# Substitutions in a minibinder against a cryptochrome/photolyase family protein

The target is a cryptochrome/photolyase family protein from Actinomycetes.

Target sequence: MHRRWLFADQLGPHFLARPDQPVLLVESTRVLARRRFHRQKAHLVLSALRHRARELGERCDHRVGATYREIVADYGEALEVPAPTSRPARRLVTGLPAVTVVPTPFTATSYEEFAAWADGRPAAGAG

Starting binder: MKEELLEKFKKIFEKFENGEEVSDEELKFMIESKDFIDEEYADNEDAEDFFIGLSIMSRILSSQ

Structure prediction before any mutation:
Amino acid sequence: MHRRWLFADQLGPHFLARPDQPVLLVESTRVLARRRFHRQKAHLVLSALRHRARELGERCDHRVGATYREIVADYGEALEVPAPTSRPARRLVTGLPAVTVVPTPFTATSYEEFAAWADGRPAAGAG
Amino acid sequence: MKEELLEKFKKIFEKFENGEEVSDEELKFMIESKDFIDEEYADNEDAEDFFIGLSIMSRILSSQ
């Protein structure tokens, strides 16, 4: 079972093939180094990544670097990634030879649910 | 016009690269136009992560 590289919009538990799957989370400082870019929204994304890394513990490799490509291109082990929904993310992952794209599950998470989870609060929602 | 949209996007992107603050309205414009102008930046590795970040924020803010 390969380590699964998850983007910040793929942090729900259903993005793992098994509950114990090892994970790679990447912070791109080129995007988020400008904390004033959009303070609240950038902070939300960073908080979500860091919260998920803490939840996953030893299963999570949490990397910070200038770009996604810089960190992942020479990562040193095969990775799999749930199919990204955006064109730039799809171009990135399909251009990396050691990365395999896997089917992504459907997810319907509201902004409020995401924000509550990122702050460590229980998500309010219908089960 | 497409040329006018590209020029506006480029100016805002330059603000981001220079560390200047981007307003809520500028961010909304970039999110709304990103798919239209994505191909102009497809081979630009300096912009790659910025567009990925925009797409993640757009998805989170749209609740999809």

All structures and binding outcomes here are computed predictions, not measurements.

## G53Q

Q: The binder's Gly53, in helix 3, only grazes target Val31. Imagine glutamine there: how would affinity compare?

A: Predicted affinity is higher. Gln53 rests against target Val31, Leu32 and Tyr68 and hydrogen-bonds to the tyrosine, probably filling space that glycine leaves empty. This variant becomes the baseline, on which substitutions are made until one beats it.

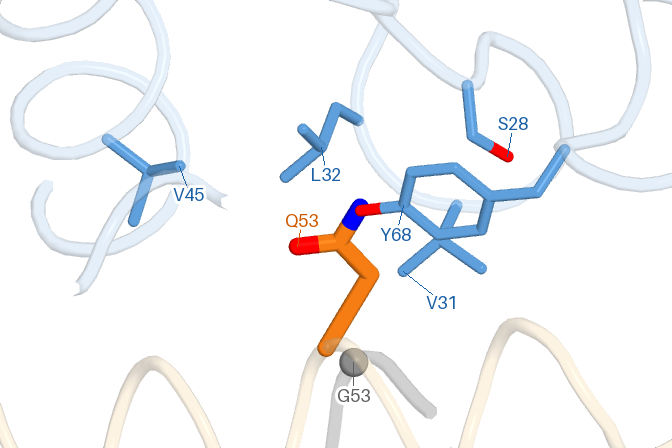
G53Q near target Val31, Leu32 and Tyr68, with the old residue gray, the new orange and the target's residues blue. These views use one predicted model apiece and draw its polar contacts as dashes; the description keeps to bonds found in a majority of the models.

## E48D/F51K/S63P

Q: In binder helix 3, Glu48 salt-bridges target Arg69 and touches target Leu92, while Phe51 meets target Pro88. The tail's Ser63 has no steady partner. Does E48D/F51K/S63P weaken binding?

A: Yes, predicted binding is far weaker, with no reliable pose. Putting a charge against the nonpolar proline may contribute, but the substitutions cannot be separated.

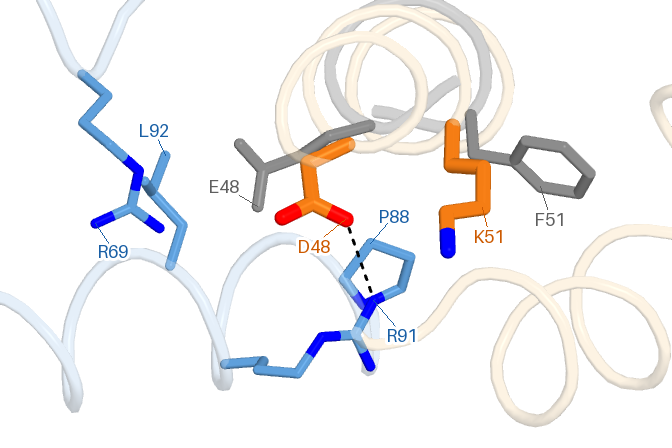
E48D and F51K near target Arg69, Pro88 and Leu92.

## F16M/E21M/I56F

Q: Binder Phe16 (helix 1) touches target Val31 and Phe37; binder Glu21 (loop), target Arg36; binder Ile56 (helix 3), target Phe7, Ala8 and Asp9. Is F16M/E21M/I56F stronger, weaker or unchanged?

A: Weaker, as modelled. Binder Phe56 adds target Val45, but the methionines lose target Val31 and Arg36, perhaps outweighing that gain.

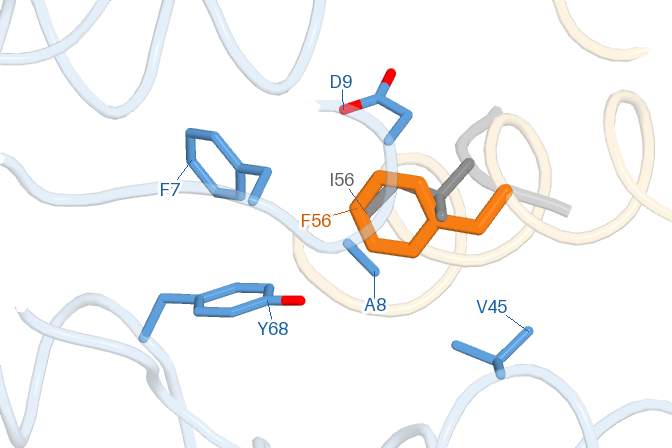
I56F near target Phe7, Ala8, Asp9 and Val45.

## L27A/E48T/S63V

Q: Binder Leu27, in helix 2, lies against target Phe37 and His38; binder Glu48 pairs with target Arg69, and the tail's Ser63 is free. What does L27A/E48T/S63V do to binding?

A: Predicted strength decreases. Val63 reaches target Ser110, but Ala27 loses target His38 and Thr48 loses the salt bridge. Either shortened side chain could be responsible.

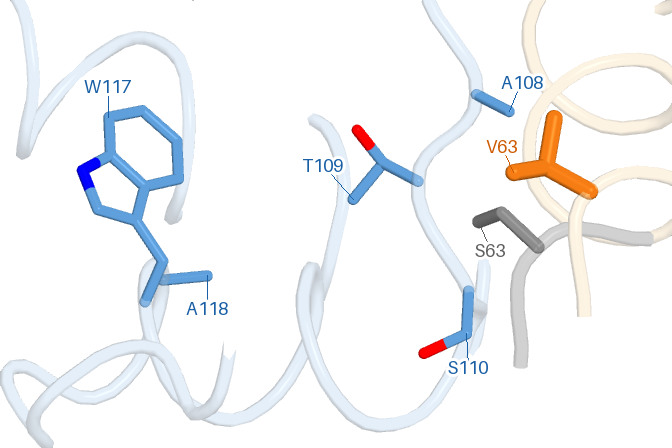
S63V near target Thr109 and Ser110.

## G19A/E21V/E48D/M57L

Q: Binder loop residues Gly19 and Glu21 border target Arg36, and Glu48 bridges to target Arg69. Met57, in binder helix 3, covers target Phe37, Lys41, Ala42 and Val45. How would G19A/E21V/E48D/M57L compare?

A: Expected affinity is lower. Asp48 keeps the bridge but loses target Leu92, Val21 disengages, and Leu57 loses target Ala42 and Val45. Thinner packing is a plausible cause.

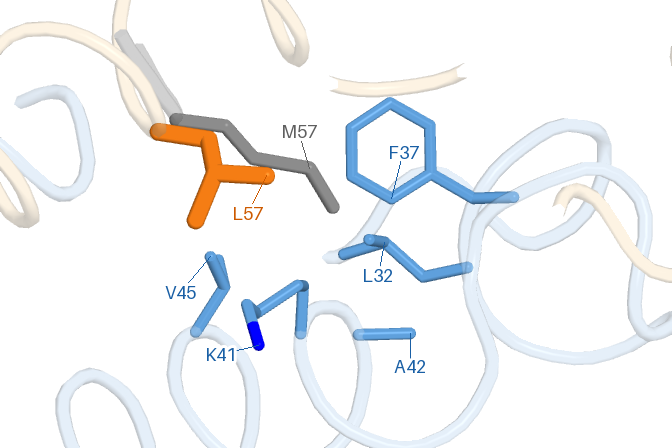
M57L near target Phe37, Lys41, Ala42 and Val45.

## A42L/F51A/I52Q/R59V

Q: Binder loop residue Ala42 touches target Arg91. In helix 3, Phe51 meets target Pro88, Arg59 salt-bridges target Asp9, and Ile52 nestles among target Phe7, Tyr68, Pro88, Ala89 and Leu92. Does A42L/F51A/I52Q/R59V weaken binding?

A: Yes, sharply in the prediction, and no dependable complex emerges. Burying polar glutamine in that hydrophobic pocket is a likely cost, though it is not tested alone.

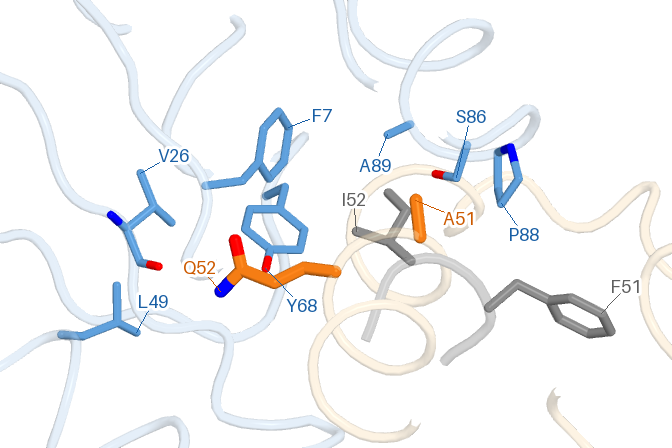
I52Q and F51A, laid onto the baseline's pose, near target Phe7, Tyr68 and Pro88.

## L27V

Q: Binder Leu27 spans target Phe37 and His38. Where does L27V belong: stronger, weaker or unchanged?

A: It is predicted to be weaker. Val27 keeps only target Phe37, and binder Met57 slips off target Val45. Valine seems too short to reach the histidine, as alanine does.

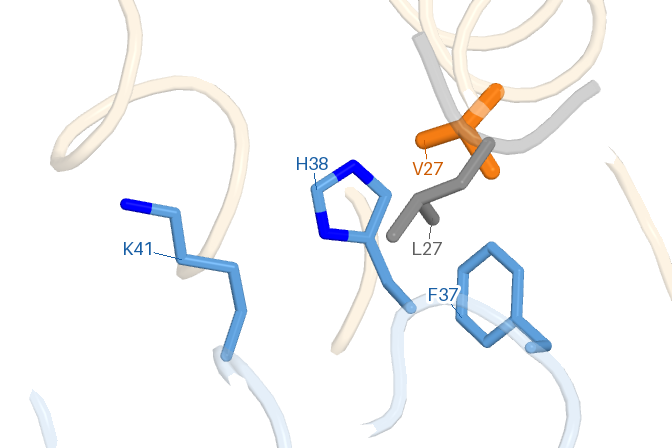
L27V near target Phe37, His38 and Lys41.

## E48F/R59N/S62F

Q: Binder Glu48 and Arg59 pair with target Arg69 and Asp9 respectively, while the tail's Ser62 lacks a lasting contact. What is the impact of E48F/R59N/S62F?

A: Computed binding strength falls steeply, and the binder cannot be placed with confidence. Removing two charge pairs together may be the reason.

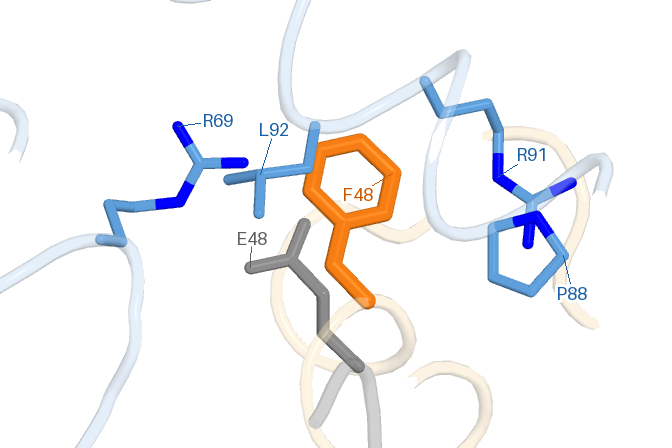
E48F, laid onto the baseline's pose, near target Arg69, Arg91 and Leu92.

## I52M

Q: Binder Ile52 fills the pocket lined by target Phe7, Tyr68, Pro88, Ala89 and Leu92. Suppose I52M is the only change: how would affinity compare?

A: Predicted affinity is far lower, without a trustworthy pose. Methionine is also hydrophobic, so the pocket apparently needs isoleucine's compact, branched shape as well.

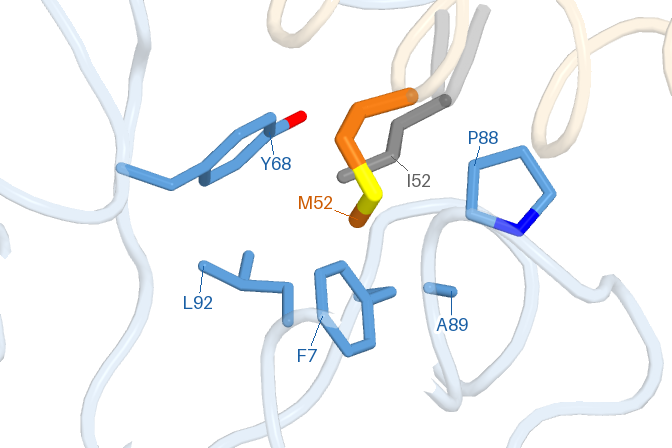
I52M near target Phe7, Tyr68, Pro88, Ala89 and Leu92.

## V22I/L27M/E48F/R59K

Q: Binder loop residue Val22 touches target Phe37 and shares a backbone hydrogen bond with target Arg36. Binder Leu27 meets target Phe37 and His38, while binder Glu48 and Arg59 hold their salt bridges. Does V22I/L27M/E48F/R59K weaken binding?

A: Yes, modelled binding is weaker. Met27 and Lys59 preserve their contacts, Ile22 drops the backbone bond, and Phe48 trades its bridge for target Pro88 and Arg91. Binder Ile52 loses target Pro88 and Leu92, suggesting that the new ring crowds it.

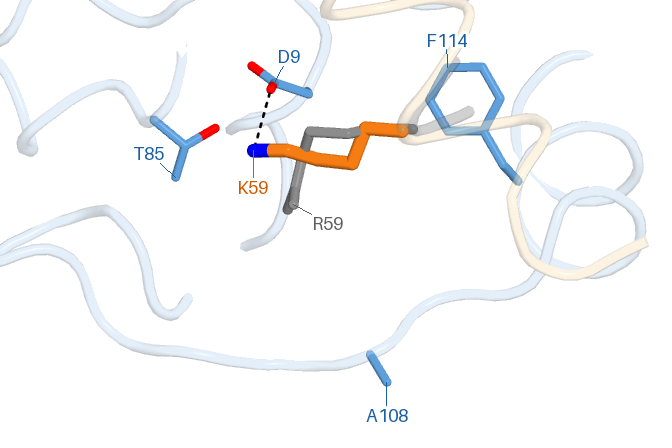
R59K near target Asp9 and Thr85.

## M1S/V22I/A42K

Q: The binder's terminal Met1 has no steady partner, its Val22 meets target Arg36 and Phe37, and its Ala42 touches target Arg91. Is M1S/V22I/A42K stronger, weaker or unchanged?

A: Stronger by prediction, so all three substitutions enter the baseline. Ser1 stays free, Ile22 keeps target Phe37, and Lys42 keeps target Arg91. Binder Asp49 gains packing with target Ser28, while binder Met57 loses target Val45. These contacts do not clearly explain the gain.

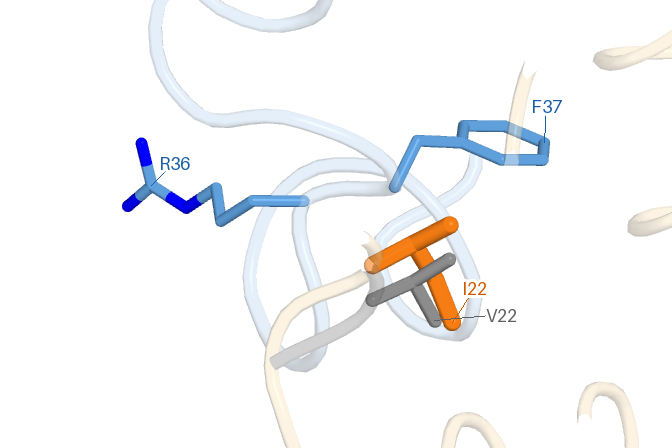
V22I near target Arg36 and Phe37.

## E48Y

Q: Binder Glu48 still pairs with target Arg69 and touches target Leu92. How does E48Y affect binding?

A: Predicted strength decreases. Tyr48 leans on target Arg91 and Leu92, and binder Ile60 and Leu61 lose target Tyr111. Contacts gained elsewhere apparently cannot make up for this and the missing salt bridge.

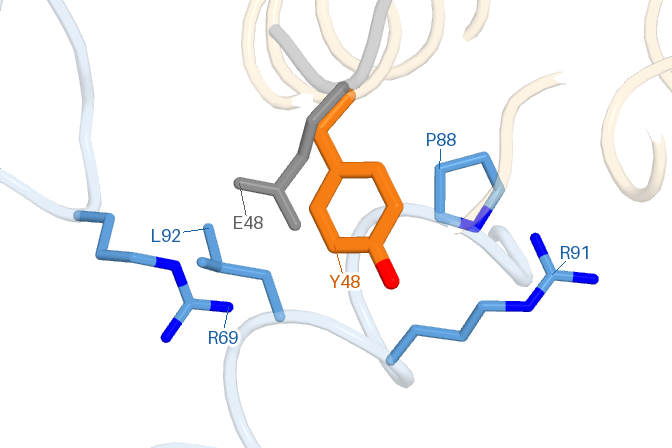
E48Y near target Arg69, Arg91 and Leu92.

## K42G

Q: Binder Lys42 rests against target Arg91. Picture K42G alone: how would affinity compare?

A: Computed affinity is much lower. Gly42 makes a backbone hydrogen bond to that arginine, but packing with target Ser28 and Tyr111 is reduced elsewhere. Glycine may loosen the loop before helix 3 in a way alanine and lysine do not.

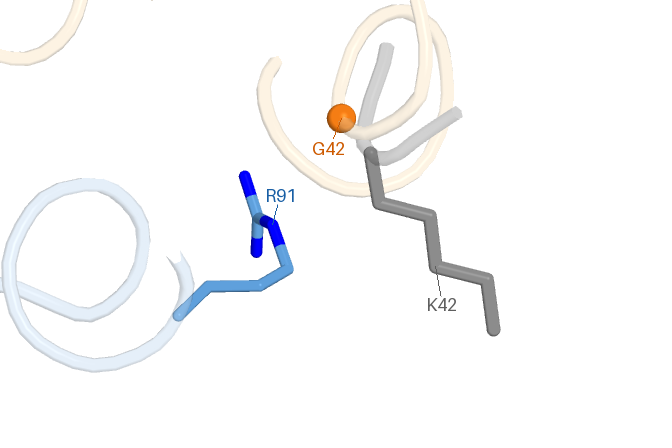
K42G near target Arg91.

## I22K/L27V/F50V/S63T

Q: Binder Ile22, Leu27 and helix 3's Phe50 surround target Phe37, with the leucine also reaching target His38. Binder Ser63 now engages target Thr109 and Ser110. Does I22K/L27V/F50V/S63T weaken binding?

A: Yes, it is predicted to be far weaker, and its pose is uncertain. Together, the substitutions probably dismantle the hydrophobic cluster around the target's ring.

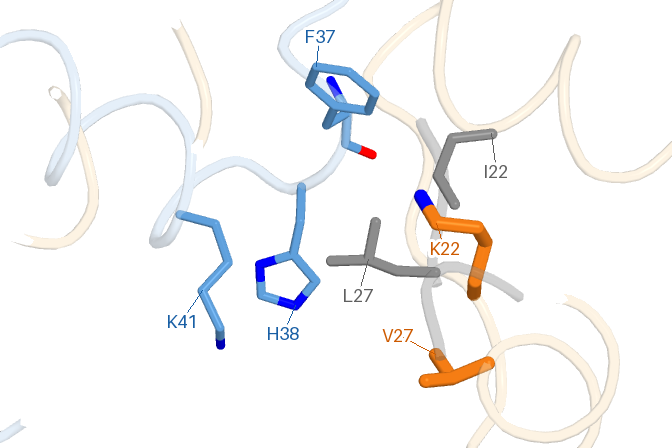
I22K and L27V, laid onto the baseline's pose, near target Phe37 and His38.

## F51W/I52V/Q53I/R59I

Q: Along binder helix 3, Phe51 touches target Pro88, Ile52 fills its pocket, Arg59 pairs with target Asp9, and Gln53 meets target Val31, Leu32 and Phe37. Is F51W/I52V/Q53I/R59I stronger, weaker or unchanged?

A: Far weaker, as modelled. Trp51 and Val52 keep their partners, Ile53 swaps target Phe37 for target Tyr68, and Ile59 loses the salt bridge. The contacts hardly explain so large a drop, though valine may underfill the pocket.

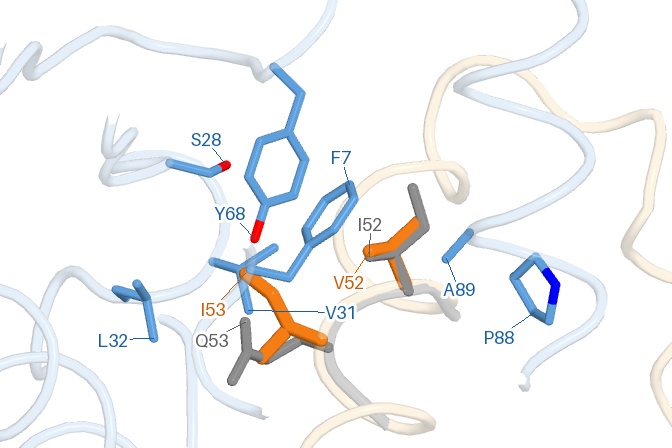
I52V and Q53I near target Phe7, Val31, Leu32 and Tyr68.

## I56V

Q: Binder Ile56 sits against target Phe7, Ala8 and Asp9. What does I56V do to binding?

A: Predicted strength is about the same, so the baseline keeps isoleucine. Val56 loses target Phe7, while helix 2 gains contacts with target Lys41 and Arg87, which may compensate.

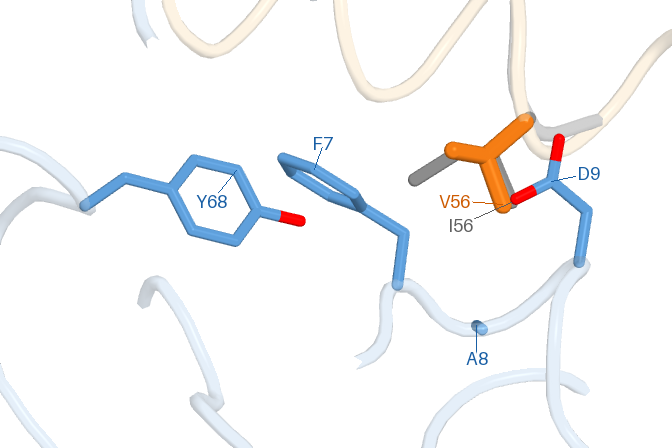
I56V near target Phe7, Ala8 and Asp9.

## S23T/F51L/R59L/S63K

Q: In the binder, loop residue Ser23 brushes target His38, Phe51 meets target Pro88, Arg59 salt-bridges target Asp9, and Ser63 hydrogen-bonds to target Thr109's backbone. How would S23T/F51L/R59L/S63K compare?

A: Expected affinity is higher, and this becomes the baseline. Thr23 and Leu51 keep their neighbours, Lys63 disengages, and Leu59 lies against target Asp9 and Thr85. Binder Glu17 replaces binder Asp46 in a salt bridge with target Arg30. The helix-friendly leucines may help, but no single substitution can be credited.

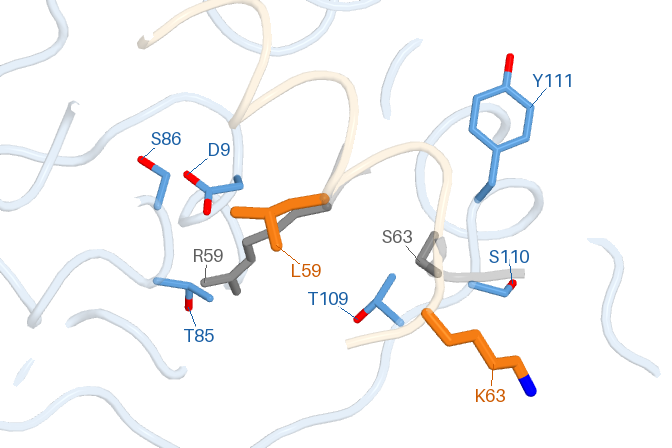
R59L and S63K near target Asp9, Thr85, Thr109 and Ser110.

## L27F

Q: Binder Leu27 now contacts only target His38. Does L27F weaken binding?

A: No, predicted binding is roughly unchanged, and leucine stays. Phe27 reaches target Phe37, His38 and Lys41, but binder Met57, Leu59 and Leu61 each give up a contact, so gains and losses may cancel.

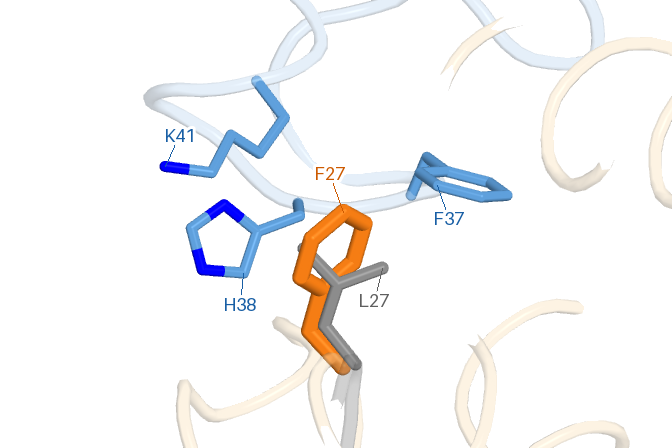
L27F near target Phe37, His38 and Lys41.

## What the predictions favor

The best design carries M1S/V22I/S23T/A42K/F51L/G53Q/R59L/S63K and is predicted to bind far better than the start, with a confidently modelled interface.

Final binder: SKEELLEKFKKIFEKFENGEEITDEELKFMIESKDFIDEEYKDNEDAEDFLIQLSIMSLILSKQ

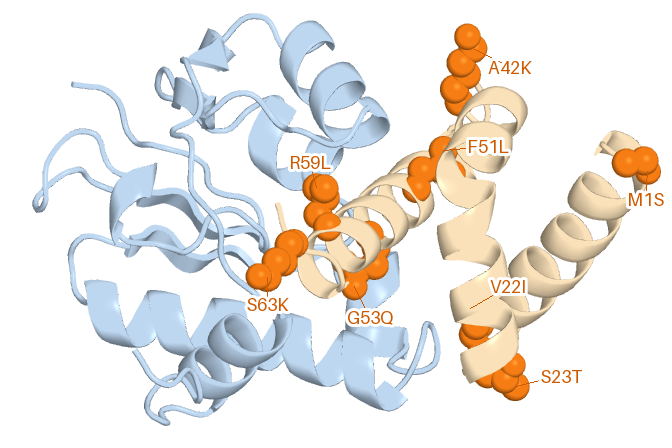
The final complex, with the target pale blue, the binder pale orange and side chains that differ from the start as orange spheres.

The predictions favor two hydrophobic anchors. One is binder Ile52 in the pocket around target Phe7, Tyr68 and Pro88, where even methionine is very costly. The other is the cluster of binder Phe16, Ile22, Phe50, Leu54 and Met57 around target Phe37. Nearby, binder position 27 needs the reach of leucine or phenylalanine to meet target His38, and position 53 does better with glutamine than glycine.

Among polar contacts, the models favor keeping binder Glu48 opposite target Arg69. The salt bridge to target Asp9 appears dispensable, at least with binder Leu59 and its accompanying substitutions, and binder position 56 tolerates valine. The changes to avoid in the binder are glycine at 42, an aromatic ring at 48, a short side chain at 27, and reshaping or adding polarity to either anchor.